# Shaping a nanobody against citrate lyase acyl carrier protein

The target was the citrate lyase acyl carrier protein from Spirochaetota, possibly a single domain of it: MEFIKSEAGSLESSDCLVSVEPSENFILEIVSTVDKQFHELIINDIKSTIEKFKNQHGISELPLKVKIEDRGALSFALKARVMTALSRSIKR

The starting binder was a 116-residue nanobody: QVQLQESGGGLVQAGGSLRLSCVASGRIPSDAVMVWFRQAPGKERKFVAAIRLQILIYAESVKGRFTISRDNAKNTVHLQMNSLKPEDTAVYYCHSGDRETGPKYWGKGTQVTVSS

Backbone model:
Amino acid sequence: MEFIKSEAGSLESSDCLVSVEPSENFILEIVSTVDKQFHELIINDIKSTIEKFKNQHGISELPLKVKIEDRGALSFALKARVMTALSRSIKR
Amino acid sequence: QVQLQESGGGLVQAGGSLRLSCVASGRIPSDAVMVWFRQAPGKERKFVAAIRLQILIYAESVKGRFTISRDNAKNTVHLQMNSLKPEDTAVYYCHSGDRETGPKYWGKGTQVTVSS
């Protein structure tokens, strides 16, 4: 399966911008203004979404860099933006 | 019993670069969260960057300038600091913490001073 650069979301208040690009190894990069205690929740949301994507496509290794610039997105928005960006990264 | 030792701090002019290292003197799980914090004089300790496996987290104030990395073979975490600014002046601390249930360790800190 081949991948291309993609994005979803925005840098507006209460949103997040998710950027995806091909990478030799999986990398998750998060830029956030929230307190450290919320990092675990954000990470759990992202990880569950990535695992769902991998399962839907039968992927064991994800050769992508996923970058998330969070502006205080709610959990459902964060998950939706991540899934959308990942789905858009699939080359047709 | 793990001890963390930071190194690589020093005096540098604005726009310069420094590379900090944090070496552990004991076994740290490869999936442990390694964190850099910094504390300026008279200020609260602030989050800078964290790494766990393939997950990297950065404070907004350092994005695009700092890069965290980990060398499991050398039991070392690095913080590459580029485009340094006077406001980056602080003591930088390495922290190893697992989730809520794991042991937590702090280094003694290394001073970074950025002159204008």

The target site comprised an extended stretch from N25 to T33, mostly β-strand, a helix bearing K36, H39, E40, I43 and K47, and nearby E69 and R71. Nanobody positions are numbered sequentially, not by an antibody scheme. All structures and outcomes here were computed, and none was measured.

## The CDR2 and CDR3 loops

The starting nanobody had no reliable placement on the target. The first mutant, Y to L at position 58 in CDR2, ranked lower than the start. It could not be placed reliably either, so no contact explained the drop.

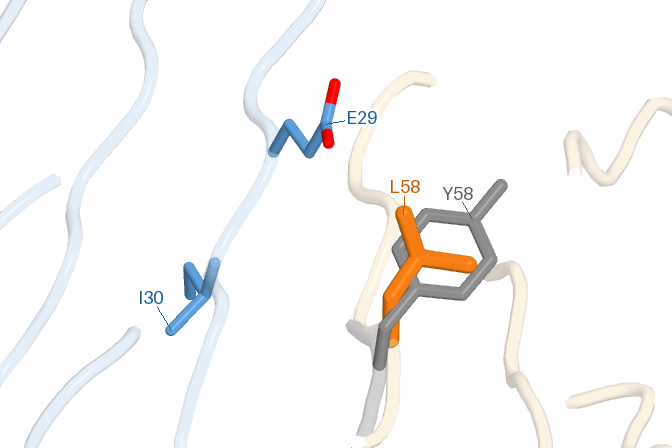
Y to L at position 58 near target E29 and I30, with the old side chain gray, the new one orange and target residues blue. These views use one predicted model apiece and draw its polar contacts as dashes; some don't hold up in repeat predictions, and the text doesn't count them.

Changing L to H at position 56, also in CDR2, was predicted to impair binding. A hydrophobic side chain had become a polar ring, but with both poses uncertain, the cause stayed open.

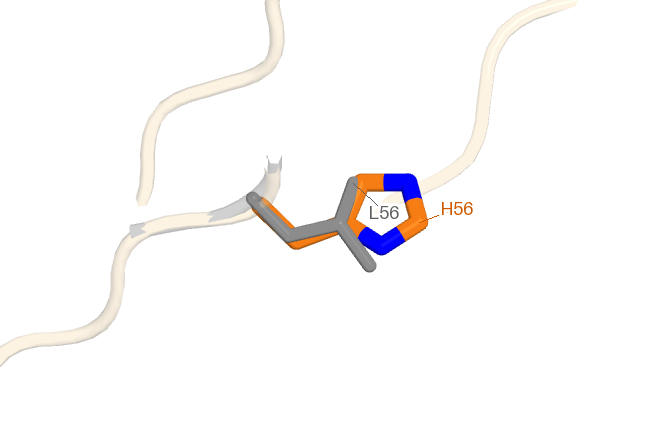
L to H at position 56, with the old binder laid onto the new pose and no target residue close enough to draw.

The mutant with I to R at position 57, between those two, scored below the start. Introducing a long, charged side chain still left no dependable pose to interpret.

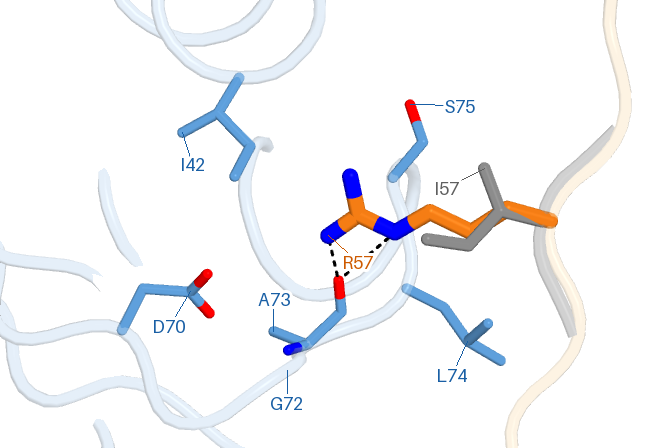
I to R at position 57, with the old binder laid onto the new pose, near target I42, D70 and G72 to S75.

In CDR3, R to H at position 99 ranked higher and became the best design so far. The nanobody now had a defined pose, with CDR2 along the target's strand. H99 itself only grazed target E40, too little to account for the gain, so the effect may have been indirect.

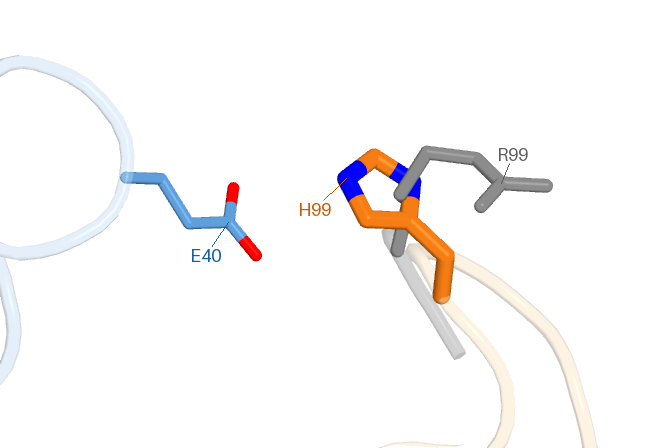
R to H at position 99, beside target E40.

## The edge of the target's sheet

Substituting L to I at position 56 scored far below the best design so far. L56 had rested against target I27 and made backbone hydrogen bonds with L28 and I30, as paired β-strands do. With isoleucine, the pose became uncertain. The two residues are isomers, so the difficulty was probably shape, with the branch next to the backbone fitting poorly here.

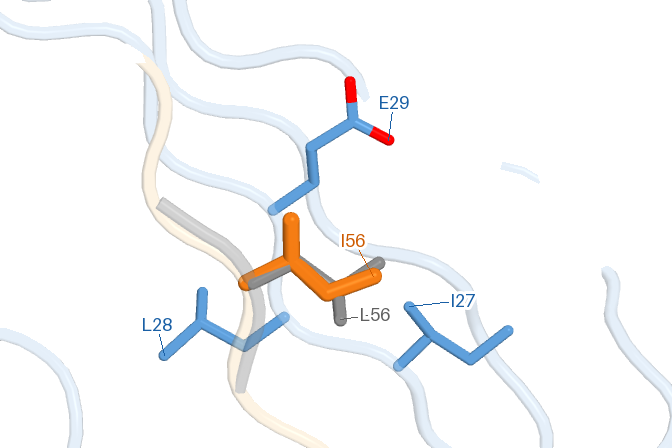
L to I at position 56, with target I27, L28 and E29.

With Y to E at position 58, the nanobody was predicted to bind much more weakly. Y58 had continued the strand pairing through backbone hydrogen bonds to target I30 and S32, while lying against E29. The mutant had no reliable pose, plausibly because it put one negative charge beside another.

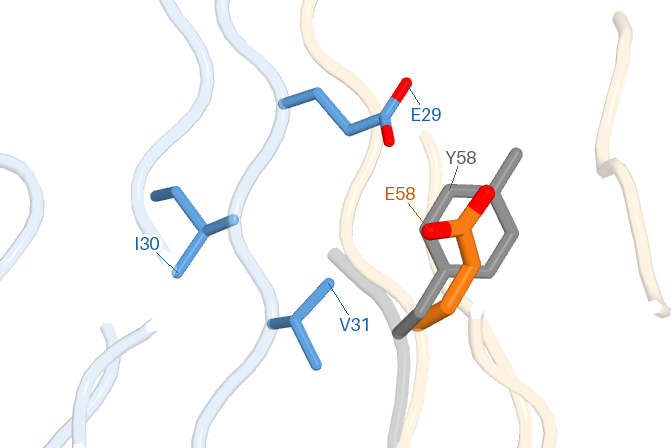
Y to E at position 58, laid onto the earlier pose, with target E29, I30 and V31.

## The helix and the strand beside it

G to Y at position 97, in CDR3, was predicted to improve binding and was carried forward. Glycine had made no persistent target contact, whereas tyrosine lay against K36 on the target's helix and hydrogen-bonded to it. Its ring and hydroxyl suit lysine's hydrocarbon stem and polar tip. Nanobody framework residue E60 also gained a backbone hydrogen bond to target S32, extending the pairing.

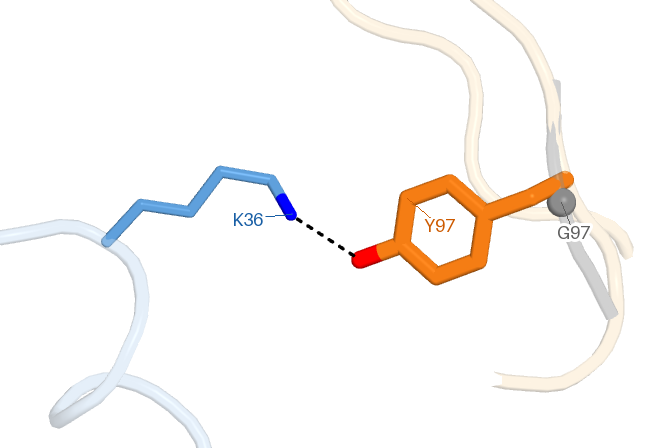
G to Y at position 97, beside target K36.

The next mutant combined V to Q at position 35 in CDR1 with L to F at position 56, and it scored above the best design so far. Both substitutions were kept. Q35 only brushed target K36, as valine had. F56 retained the backbone bonds and leucine's packing, which by then covered target I27 and E29. Elsewhere, nanobody I57 gained contact with target I43, while Y97 stopped packing against K36. The nanobody may have settled differently, but neither substitution could be credited alone.

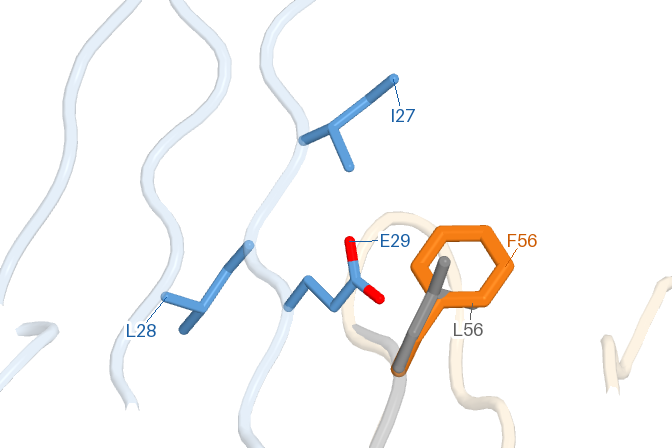
L to F at position 56, with target I27, L28 and E29.

Tried again in this background, Y to E at position 58 ranked far lower. Tyrosine's contact with target E29 and its backbone bonds to I30 and S32 again gave way to an uncertain pose, consistent with charge repulsion.

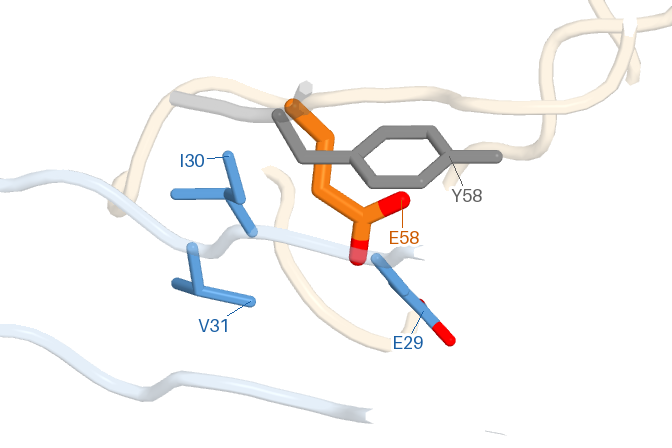
Y to E at position 58, laid onto the preceding design's pose, with target E29, I30 and V31.

V to M at position 33, in CDR1, was predicted to bind much more tightly and gave the new best design so far. Valine had lacked a lasting target contact, and the longer, flexible methionine just reached target E40 and I43. More changed around it: nanobody R52 formed a salt bridge with E40, nanobody E100 came against E40, and Y97 lost its hydrogen bond to K36. The gain probably reflected this reseating on the helix more than methionine's own light contact.

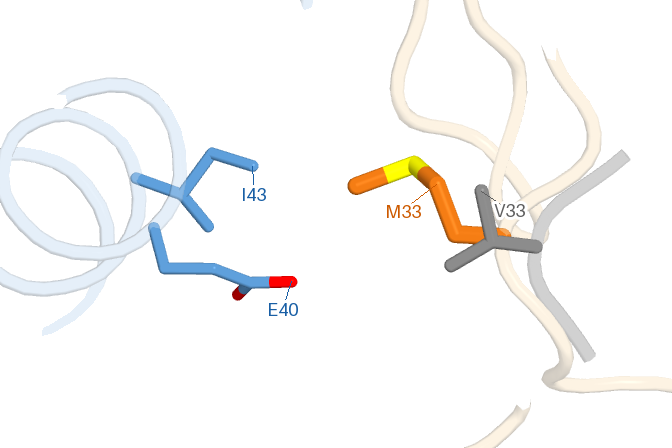
V to M at position 33, with target E40 and I43.

## CDR2 side chains across strand and helix

The mutant with I to N at position 57 ranked far lower than the best design so far. I57 had packed against target I30, H39 and I43, spanning strand and helix. Asparagine left no reliable pose, probably because a polar amide is poorly suited to burial on that largely hydrophobic surface.

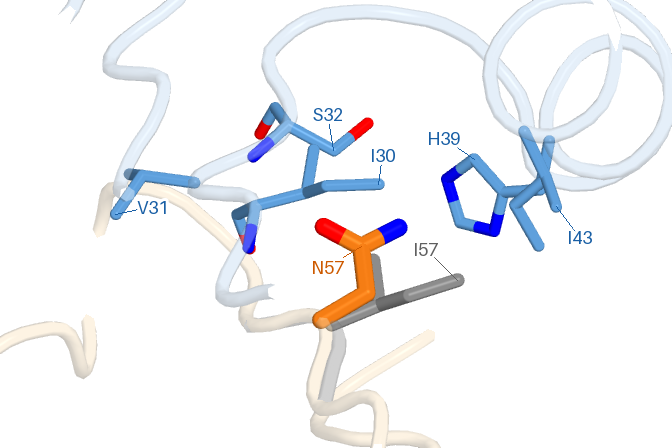
I to N at position 57, laid onto the earlier pose, with target I30, V31, S32, H39 and I43.

Pairing I to T at position 55 with F to L at position 56 was predicted to impair binding greatly. T55 still touched target L28 and I43, but brought a hydroxyl to these hydrophobic residues. L56 kept the backbone bonds while losing phenylalanine's packing on target I27 and E29, and nanobody E60 lost its backbone bond to S32. Either substitution, or both, could have been responsible.

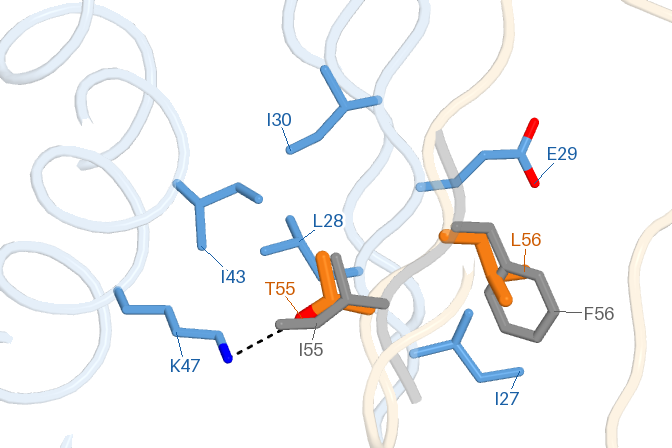
I to T at position 55 and F to L at position 56, with target I27 to I30, I43 and K47.

F to D at position 56 scored far below the best design so far, and the pose became uncertain. A broad ring covering target I27 and E29 had become a short carboxylate, which would cover little and probably repel E29.

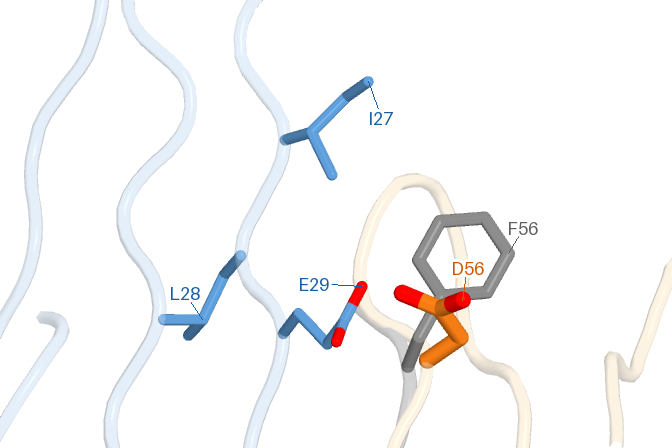
F to D at position 56, laid onto the earlier pose, with target I27, L28 and E29.

Together, M to Y at position 33 and F to N at position 56 ranked far lower, with no dependable pose. Tyrosine might have crowded the helix where methionine had skimmed target E40 and I43, and asparagine offered little hydrophobic surface to I27. Their effects could not be separated.

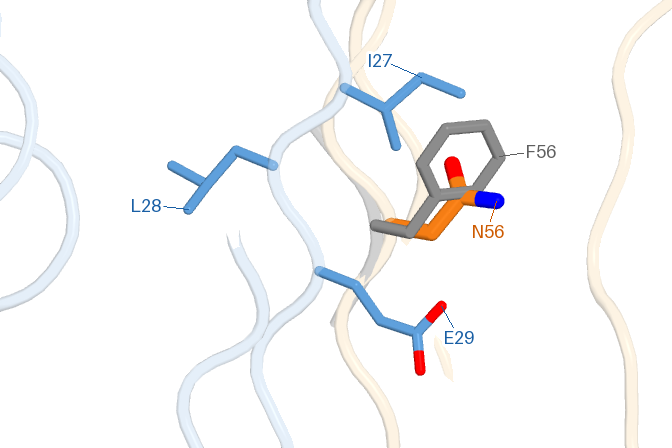
F to N at position 56, laid onto the earlier pose, with target I27, L28 and E29.

Y to K at position 58 scored about level with the best design so far and was not kept. Lysine preserved the backbone bonds to target I30 and S32, and packed against V31 instead of E29. An aromatic ring was therefore dispensable, and the contrast with glutamate suggested that charge mattered, although no salt bridge to E29 appeared.

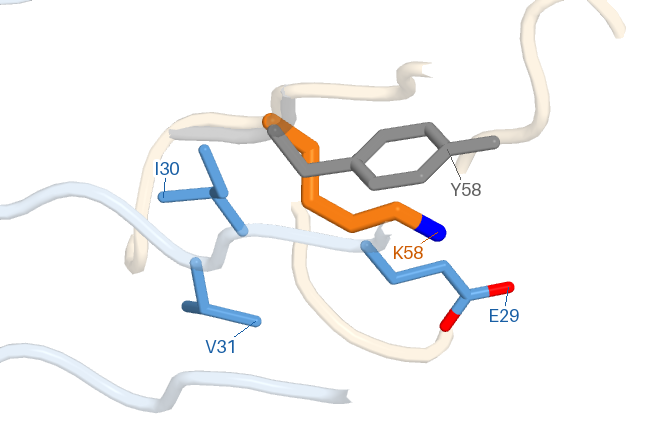
Y to K at position 58, with target E29, I30 and V31.

I to V at position 55 left predicted binding essentially unchanged, so isoleucine stayed. Valine packed against the same target residues, L28 and I43, and a slightly smaller hydrophobic side chain apparently sufficed.

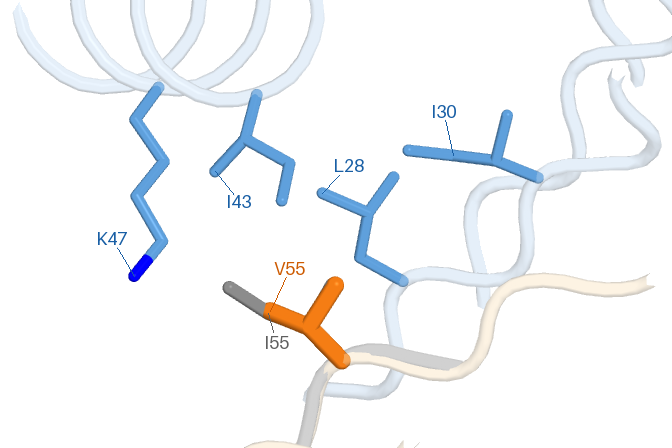
I to V at position 55, with target L28, I30, I43 and K47.

With I to Y at position 55 and Y to R at position 58, the mutant was predicted to bind far more weakly and had no reliable pose. Since position 58 had tolerated lysine, crowding of target L28 and I43 by tyrosine was the likelier cause, but arginine was not tested alone.

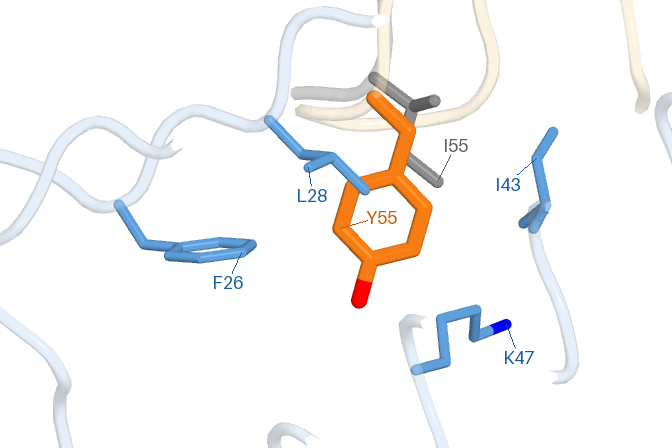
I to Y at position 55, with target F26, L28, I43 and K47.

## The assembled interface

The best design overall ranked far higher than the start and had a confidently predicted interface. It carried M33, Q35, F56, Y97 and H99: QVQLQESGGGLVQAGGSLRLSCVASGRIPSDAMMQWFRQAPGKERKFVAAIRLQIFIYAESVKGRFTISRDNAKNTVHLQMNSLKPEDTAVYYCHSYDHETGPKYWGKGTQVTVSS

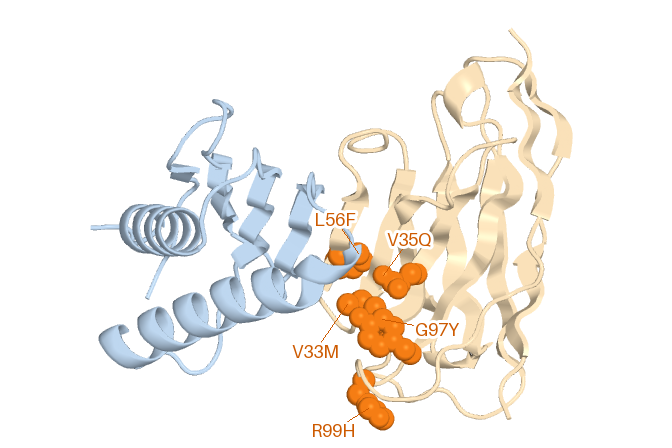
The final complex, with the target pale blue, the nanobody pale orange and side chains that differ from the start as orange spheres.

The predictions favored a binder that extends the target's sheet, with the backbones of nanobody Q54, F56, Y58 and E60 pairing along target L28, I30 and S32. Facing the helix, position 55 suited a compact hydrophobic residue, isoleucine or valine, against target L28 and I43, while position 57 suited isoleucine against I30, H39 and I43. On the other face, the best design used phenylalanine at 56 to cover target I27 and E29, and position 58 accepted tyrosine or lysine.

Near the helix, the predictions favored methionine at 33, tyrosine at 97 and histidine at 99. In the final model, target E40 took a salt bridge from R52 and a hydrogen bond from Y97. The framework contributed too, with F37 against target K36, F47 against H39, and salt bridges from E60 to R71 and from K63 to E69. Like charges remained close between nanobody E100 and target E40, and between nanobody K63 and target R71.

The predictions disfavored acidic residues at 56 or 58 beside target E29, isoleucine or histidine at 56, leucine at 58, and polar or charged residues at 57. Polar or bulky residues at 55 also looked risky, though they were tested only alongside other substitutions.